# Antibody mutations at the interface with a Methylobacterium DUF6894 protein

The starting design was an antibody Fv modelled against a DUF6894 domain-containing protein from Methylobacterium. All structures and outcomes here came from computation, and no affinity was measured.

Target sequence: MSRYFFDVDDDGVVQDDQGVELINLHLARNYAVRVAQDCASRHLSEGRNRSVAVSVRDPAGRRILKISLTCVIEDGASAHPLPR

Starting design: VH: QVQLVQSGAEVKKPGASVKVSCRASGYTFTNYLISWVRQAPGQGLEWMGWIDPFDGYTDYSQKLQGRVTMTTDTSTNTVYMELRTLQSDDTAVYYCARHGFYYIVGSKEGEEMVWGQGTTVTVSS VL: DVVMTQSPLSLPVTLGQPASISCRSSQSFDDDPSQNGFNWFQQGPGQSPRRLIYKLSNRDSGVPDRFSGSGSGTDFTLKISRVEAEDVGVYYCMQSANEQHTFGGGTKVEIK

Predicted starting complex, target first:
Amino acid sequence: MSRYFFDVDDDGVVQDDQGVELINLHLARNYAVRVAQDCASRHLSEGRNRSVAVSVRDPAGRRILKISLTCVIEDGASAHPLPR
Amino acid sequence: QVQLVQSGAEVKKPGASVKVSCRASGYTFTNYLISWVRQAPGQGLEWMGWIDPFDGYTDYSQKLQGRVTMTTDTSTNTVYMELRTLQSDDTAVYYCARHGFYYIVGSKEGEEMVWGQGTTVTVSS
Amino acid sequence: DVVMTQSPLSLPVTLGQPASISCRSSQSFDDDPSQNGFNWFQQGPGQSPRRLIYKLSNRDSGVPDRFSGSGSGTDFTLKISRVEAEDVGVYYCMQSANEQHTFGGGTKVEIK
């Protein structure tokens, strides 16, 4: 069991001051992906390019991983580089 | 109305395997751990392990490691627990239970733990 | 391997009177396992188990306020302030502070 902190960057950063007790880092990673998916699904109908990031911090405040979900709407006339 | 419905009672001979199903409804299946707990006749509760339906990650009790396998089918919201090389002391009621851990984005209802009805497995020669 | 030792094994109680069940762990939970890793369960005759208390002292949904959990270090207690007839059953403590979750042996509560 460790306490992990999940900062969400979804049109602004919300820092997690409470944290969540999880069995291990594997479950913390799965938790972070679920958080990112939930945030993304709430905003999918907005019809614009969207990025959600969840940063996982340990009790010492160190970011130990980051999950990013990015939706890119690509116009057939566009030559912009797109993230992969 | 979170619900876990388990498969029916089973009678097995020593050395056989059993696979118990636990079908979940009323919530987002991949957001919560499912644990398995068994109870031999007249005995206390024994934790067997858990599975995260998100990616199938498991952890098993050290006592049962090597004999137990937990899997999921996300298309049917079902968890399976298979116990191999059965012996008579594996006779028990087997329960699945959903943990109350989940992320809250916006308001969500509490951390209620929910149990299946139990599945009796009898191992007799 | 965290061993959870309950006492008493059998607890005859009088309706309307208080009751107390003890649980001792073989390992201290001083790094905040008492907030996140200590639980109490109830199992009525012929029923599935039911969680009563999680994170040391939080009642699960629908659990009457006559149930309370407390403790620290290695010593934990479930109290019933006024025993009701429906409280008959077996009570289990359980630690989930590490990856190998363990139950206590149970305390059977029955009406005198």

HC and LC mark residues of the binder's heavy and light chains, numbered sequentially along each chain. Residues without either prefix belong to the target.

The heavy chain lay along a target helix. In CDR-H2, HC Asp52 and HC Asp55 hydrogen-bonded to Asn30, the former also forming a salt bridge with Arg34, and HC Phe54 and HC Tyr57 packed alongside. HC Leu33 and HC Trp50 covered Leu27, while CDR-H3 reached Tyr31, Val35 and Asp38. The light chain made hydrogen bonds to Glu21, Asn24 and the backbone of Met1.

## 1. HC Asp55Gly and HC Tyr103His

When HC Asp55Gly and HC Tyr103His were introduced, the predicted complex was weaker. HC Asp55 had hydrogen-bonded to His26 and Asn30, and HC Tyr103, in CDR-H3, had rested on Tyr31 and Val35. The mutant could not be placed reliably. Glycine has no side chain for those bonds and histidine offers a smaller ring, so either may have contributed.

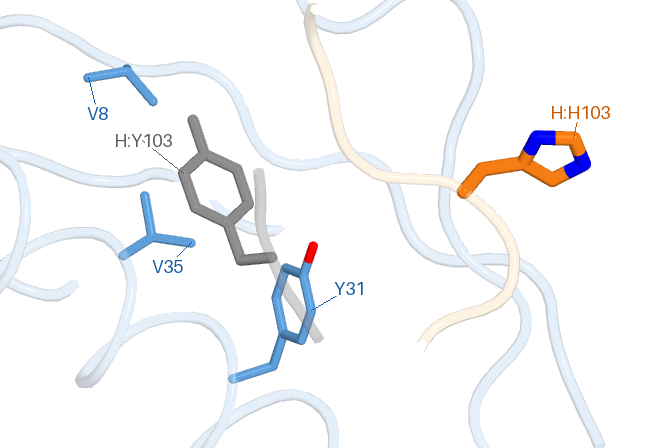
Overlay of HC Tyr103His near Val8, Tyr31 and Val35, with the old side chain gray, the new one orange and target residues blue. Only one of the repeated predictions is pictured each time, with dashes for its possible hydrogen bonds; the description keeps to bonds found in a majority of the models.

## 2. HC Tyr57Gln

The binder was modified through HC Tyr57Gln, and its predicted affinity fell sharply. The tyrosine had packed against His26, and without it the binding pose was uncertain. A flexible amide probably could not replace a flat aromatic surface against the histidine ring.

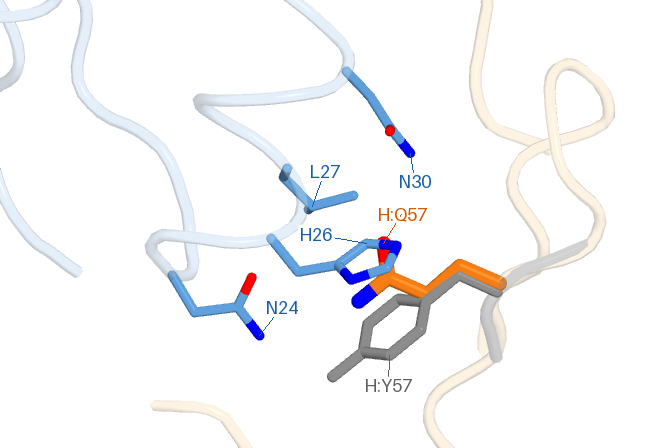
Overlay of HC Tyr57Gln beside Asn24, His26, Leu27 and Asn30.

## 3. HC Phe54Lys and LC Asn58Lys

With HC Phe54Lys and LC Asn58Lys, the binder was predicted to rank below the best design so far, still the starting one. HC Phe54 had lain across Asn30, Val33 and Arg34, whereas LC Asn58, in CDR-L2, had no lasting contact. No dependable pose emerged. A positive charge near Arg34 was a plausible cause, though the mutations were not tested separately.

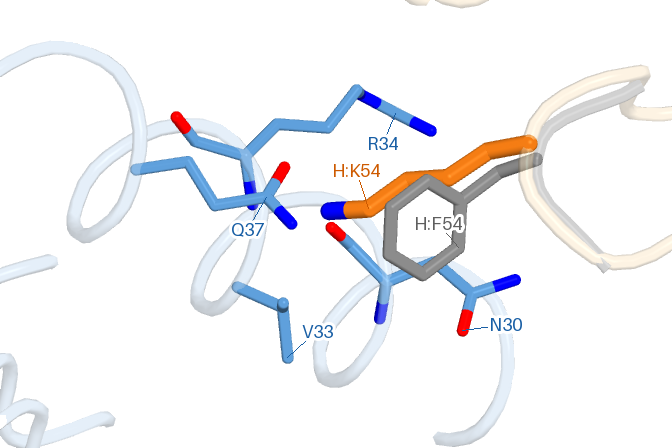
Overlay of HC Phe54Lys among Asn30, Val33, Arg34 and Gln37.

## 4. LC Pro33Val

The LC Pro33Val mutant's modelled grip on the target was tighter than before. The proline in CDR-L1 had made no consistent contact, but valine packed against Met1, Ser2 and Arg3. Removing the proline ring may have freed the loop to settle on the target's N-terminus. Elsewhere, HC Tyr102 gained contact with Tyr31, and LC Glu99 lost its hydrogen bond to Asn24. This became the best design so far.

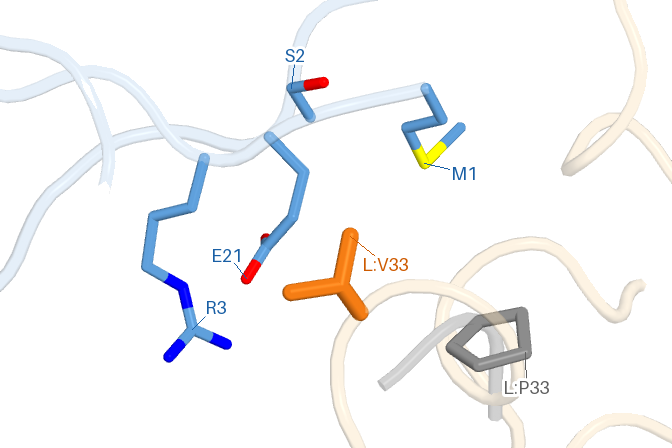
Overlay of LC Pro33Val near Met1, Ser2, Arg3 and Glu21.

## 5. HC Asn31Asp and HC Asp55Pro

When HC Asn31Asp and HC Asp55Pro were introduced, the computed complex was much weaker. HC Asn31, in CDR-H1, had only grazed Arg34, while HC Asp55 had by now added a salt bridge with Arg29 to its hydrogen bonds. The mutant had no trustworthy pose. Proline cannot supply those interactions and may distort the loop, making it the likelier cause.

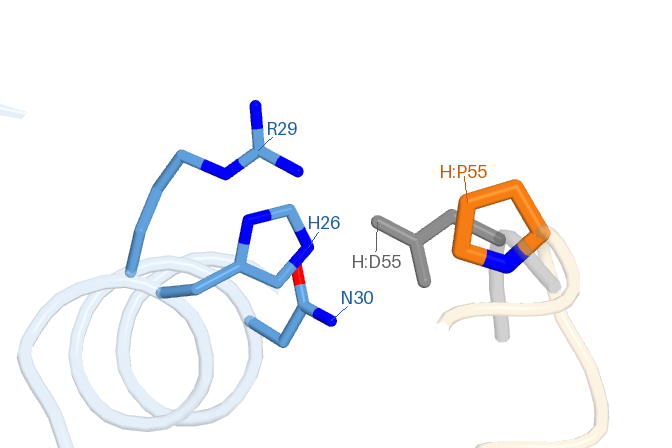
Overlay of HC Asp55Pro beside His26, Arg29 and Asn30.

## 6. HC Phe54Leu and HC Glu109Asp

The binder was altered through HC Phe54Leu and HC Glu109Asp, and its predicted affinity rose. Leucine kept the packing on Asn30, Val33 and Arg34. In CDR-H3, HC Glu109 had sat close to the like-charged Glu21, and the shorter aspartate stayed clear of the target. HC Phe101 gained packing on Tyr31, while HC Asp52 lost contact with Leu27 and LC Asn36 lost its hydrogen bond to Glu21. Reduced repulsion, a better fit of leucine, or both could explain the gain. Both mutations were carried forward.

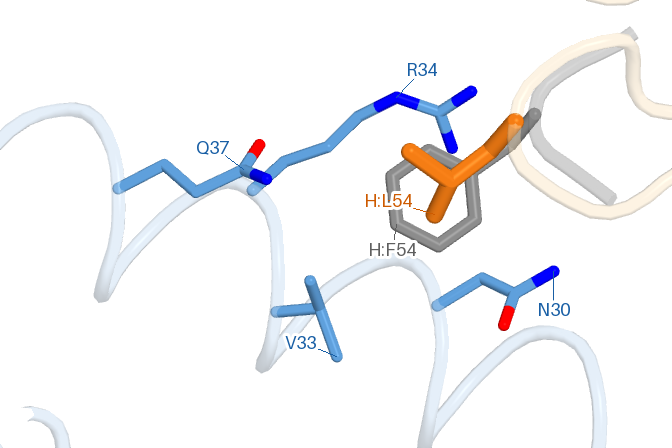
HC Phe54Leu against Asn30, Val33, Arg34 and Gln37.

## 7. LC Ser34Asp and LC Asn36His

With LC Ser34Asp and LC Asn36His in CDR-L1, the binder was predicted to rank alongside the best design so far. LC Ser34 had been out of steady contact, and aspartate merely brushed Met1. Histidine kept the asparagine's packing on Glu21 and added a hydrogen bond. That bond brought no evident net gain, and the pair was not kept.

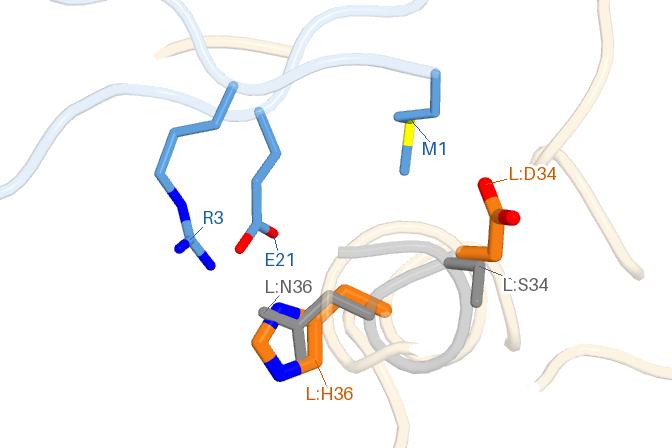
LC Asn36His and LC Ser34Asp near Met1, Arg3 and Glu21.

## 8. HC Leu54Tyr

The HC Leu54Tyr mutant's predicted grip was far looser than before. Tyrosine retained leucine's contact with Asn30 but lost Val33 and Arg34, and LC Asn36 no longer packed on Glu21. Phenylalanine had reached all three helix residues, so the hydroxyl's added length or polarity seemed more at issue than the ring.

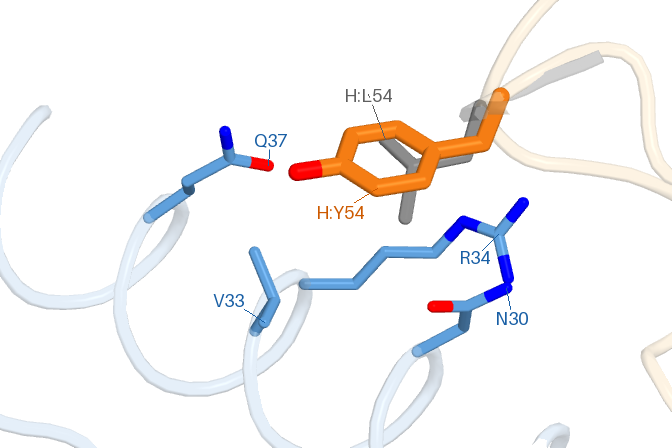
HC Leu54Tyr beside Asn30, Val33, Arg34 and Gln37.

## 9. HC Leu54Lys, HC Phe101Glu, HC Gly106Leu and LC Ser96Gly

When HC Leu54Lys, HC Phe101Glu, HC Gly106Leu and LC Ser96Gly were introduced, the modelled complex was much weaker. HC Phe101, in CDR-H3, had packed on Leu22, Leu27, Tyr31 and Arg34, and glutamate held none of them. HC Lys54 gave up Val33 but hydrogen-bonded to Gln37. HC Leu106 and LC Gly96 made only glancing contacts. New packing by HC Asp52 on Leu27 and HC Val105 on Tyr31 did not compensate. Replacing the ring with a charge at a largely hydrophobic patch probably cost most, although nothing isolated it.

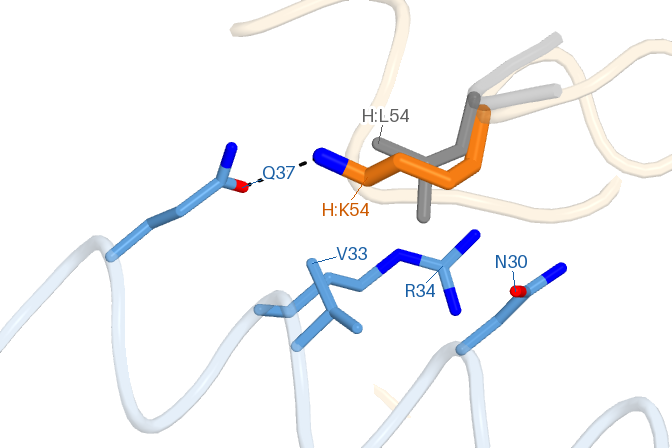
HC Leu54Lys among Asn30, Val33, Arg34 and Gln37.

## 10. HC Asn31Thr, HC Tyr32Phe, HC Asp55Ser and LC Asn98Asp

The binder was changed through HC Asn31Thr, HC Tyr32Phe, HC Asp55Ser and LC Asn98Asp, and its computed affinity dropped steeply. HC Asn31 and HC Tyr32 had only skimmed Arg34, as LC Asn98 had Ile23, leaving HC Asp55 as the one substantial contact replaced. The new pose was unreliable. Serine can hydrogen-bond but has no charge to pair with Arg29, which may explain part of the loss.

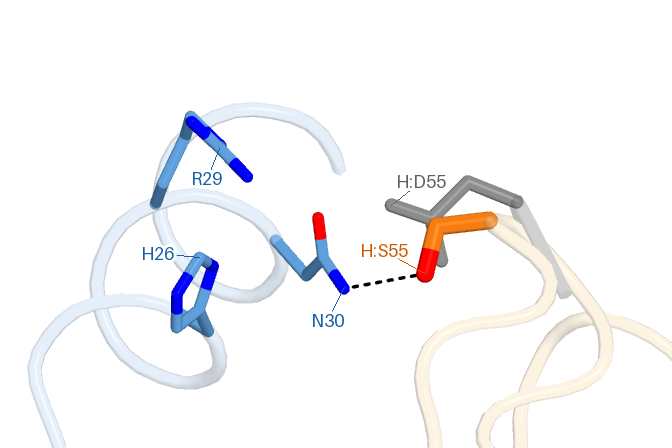
HC Asp55Ser near His26, Arg29 and Asn30.

## 11. HC Asp52Gly and HC Asp55Tyr

With HC Asp52Gly and HC Asp55Tyr, the binder was predicted to rank far below the best design so far. The aspartates had formed salt bridges with Arg34 and Arg29, respectively, and both had hydrogen-bonded to Asn30. No convincing pose remained, probably because this basic stretch of helix had lost both acidic partners.

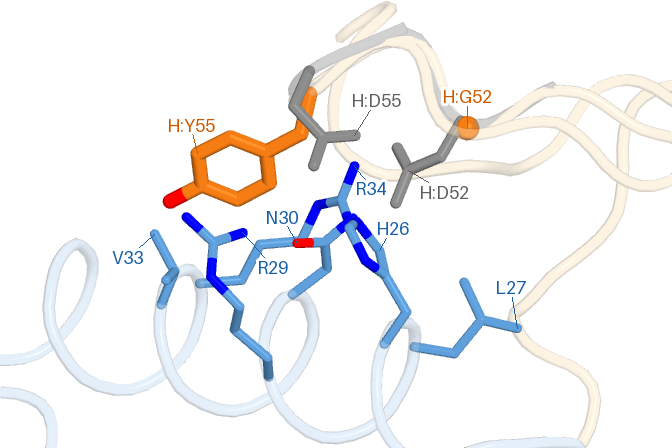
Overlay of HC Asp55Tyr and HC Asp52Gly along His26, Leu27, Arg29, Asn30, Val33 and Arg34.

## 12. HC Ile104Lys, LC Asn36His, LC Glu99Asp and LC His101Phe

The mutant carrying HC Ile104Lys, LC Asn36His, LC Glu99Asp and LC His101Phe had a tighter predicted grip than before. HC Lys104 packed on Val20, where isoleucine had made no steady contact, and LC His36 again hydrogen-bonded to Glu21. In CDR-L3, LC Asp99 traded the glutamate's packing on Ile23 for packing and a hydrogen bond at Asn24. LC Phe101 settled on Ile23, which histidine had hardly reached, a suitable pairing of nonpolar groups.

HC Tyr103 also gained packing on Met1 and Glu21 and a backbone hydrogen bond with Glu21. The HC Tyr57 bond to Asn24 and the LC Lys55 salt bridge with Glu21 disappeared. Fuller coverage from Val20 to Asn24 plausibly explained the gain, but no single mutation could be credited. All four were carried forward.

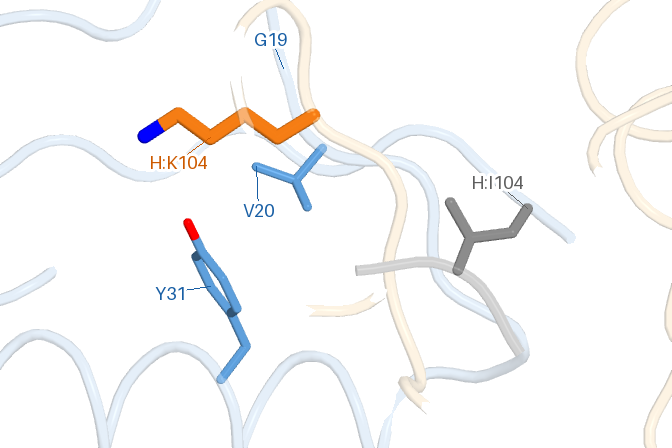
Overlay of HC Ile104Lys near Gly19, Val20 and Tyr31.

## 13. HC Asp52Tyr, HC Phe101Tyr, HC Tyr102Asn and LC Asn98Pro

When HC Asp52Tyr, HC Phe101Tyr, HC Tyr102Asn and LC Asn98Pro were introduced, the predicted complex was far weaker. The mutations removed the HC Asp52 charge opposite Arg34, added a hydroxyl to the ring facing Leu22 and Leu27, and deleted the HC Tyr102 ring that had covered Val20, Leu22 and Tyr31. LC Asn98 had been peripheral. With no credible pose for the mutant, these effects could not be separated.

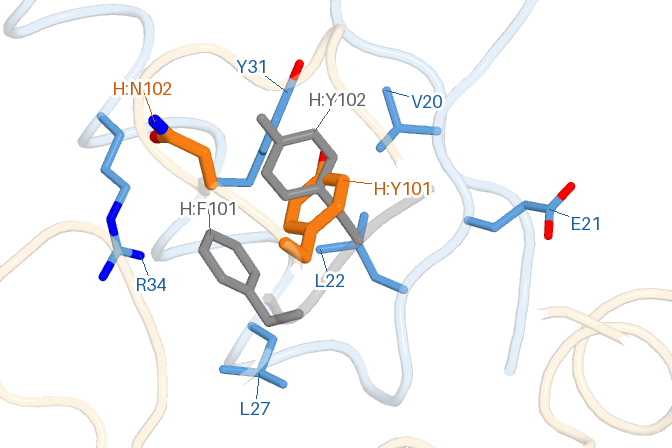
Overlay of HC Phe101Tyr and HC Tyr102Asn among Val20, Glu21, Leu22, Leu27, Tyr31 and Arg34.

## 14. HC Tyr103Asn

The binder was modified through HC Tyr103Asn, and its predicted affinity held about steady. Asparagine lost the contact with Met1, but kept the packing and backbone bond at Glu21 and added another hydrogen bond there. The exchange appeared roughly even, suggesting that the ring was dispensable. Tyrosine stayed in the best design so far.

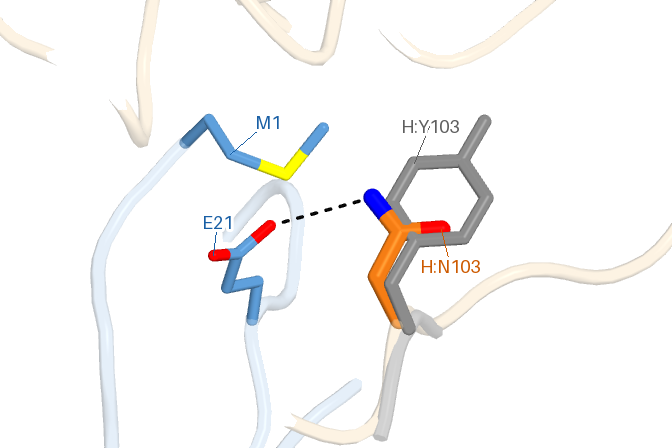
HC Tyr103Asn beside Met1 and Glu21.

## 15. HC Leu54Pro and HC Tyr103Ile

With HC Leu54Pro and HC Tyr103Ile, the binder was predicted to rank well below the best design so far. Neither new residue held contact, so the leucine's packing on the helix and the backbone bond to Glu21 both vanished. HC Phe101 also came away from Leu22, Leu27 and Tyr31, despite new contacts by HC Trp50, HC Asp52 and HC Tyr57. Proline and the beta-branched isoleucine both restrict the backbone, and either may have reshaped its loop.

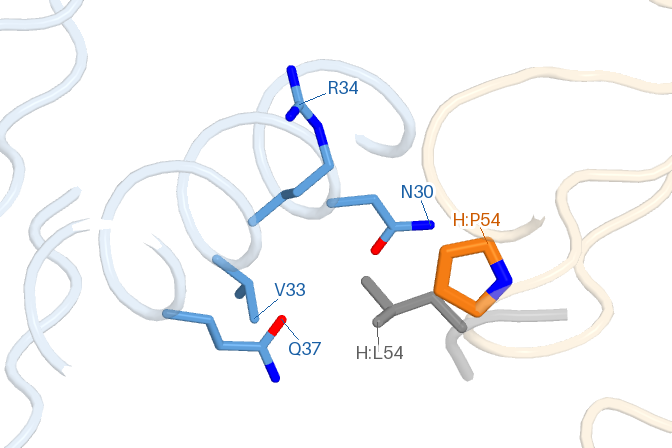
HC Leu54Pro near Asn30, Val33, Arg34 and Gln37.

## 16. HC Phe101Trp

The HC Phe101Trp mutant's modelled grip was looser than before. Tryptophan packed on the same residues as phenylalanine, namely Leu22, Leu27, Tyr31 and Arg34, so the contacts did not explain the decline. The larger ring may have fitted less comfortably.

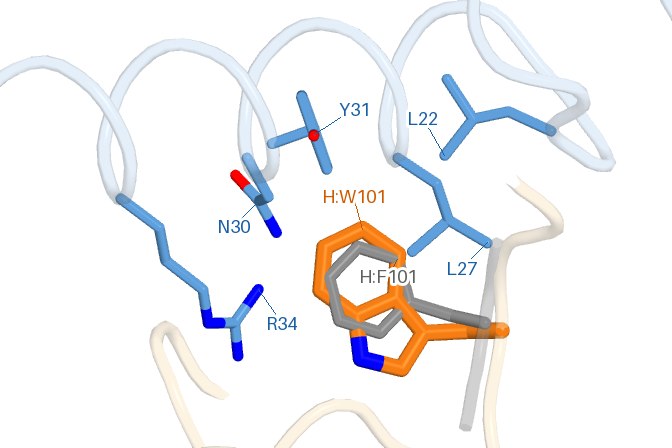
HC Phe101Trp among Leu22, Leu27, Asn30, Tyr31 and Arg34.

## The best design overall

Mutant 12 was the best overall, with a confidently modelled interface and a predicted affinity far above that of the start. It carried HC Phe54Leu, HC Ile104Lys, HC Glu109Asp, LC Pro33Val, LC Asn36His, LC Glu99Asp and LC His101Phe.

Final sequence: VH: QVQLVQSGAEVKKPGASVKVSCRASGYTFTNYLISWVRQAPGQGLEWMGWIDPLDGYTDYSQKLQGRVTMTTDTSTNTVYMELRTLQSDDTAVYYCARHGFYYKVGSKDGEEMVWGQGTTVTVSS VL: DVVMTQSPLSLPVTLGQPASISCRSSQSFDDDVSQHGFNWFQQGPGQSPRRLIYKLSNRDSGVPDRFSGSGSGTDFTLKISRVEAEDVGVYYCMQSANDQFTFGGGTKVEIK

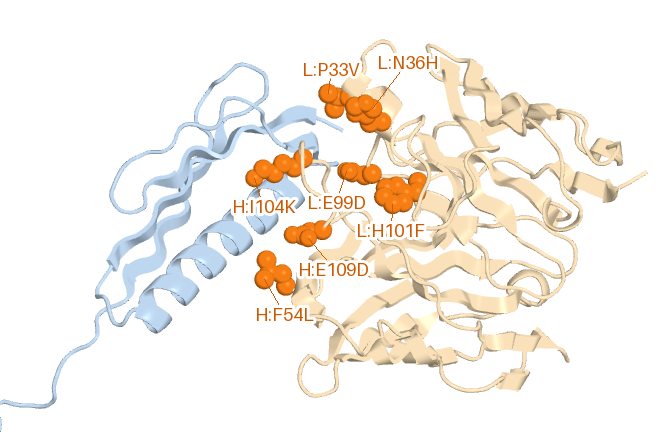
The whole final complex, with the target pale blue, the binder pale orange and side chains that differ from the start as orange spheres.

## What this target wants from a binder

Along the helix, the predictions favored aspartates at HC 52 and HC 55, facing Arg34, Arg29 and Asn30. Every mutant that replaced either ranked lower, though always with other mutations present. They also favored tyrosine at HC 57 against His26, and leucine or phenylalanine at HC 54 over Val33. The patch around Leu22, Leu27 and Tyr31 suited phenylalanine at HC 101, flanked by HC Tyr102.

Toward the N-terminus, the predictions favored valine at LC 33, the only gain traced to a single mutation. As a group, they favored HC Lys104 on Val20, LC Phe101 on Ile23, and the hydrogen-bonding LC His36 and LC Asp99 at Glu21 and Asn24. HC 103 accepted tyrosine or asparagine, both of which kept the backbone bond to Glu21.

The clearest mutations to avoid were glutamine at HC 57, tyrosine at HC 54 and tryptophan at HC 101, each predicted to weaken binding on its own. Evidence from combined mutations also argued against lysine or proline at HC 54, a charge at HC 101, and a long acidic side chain near Glu21.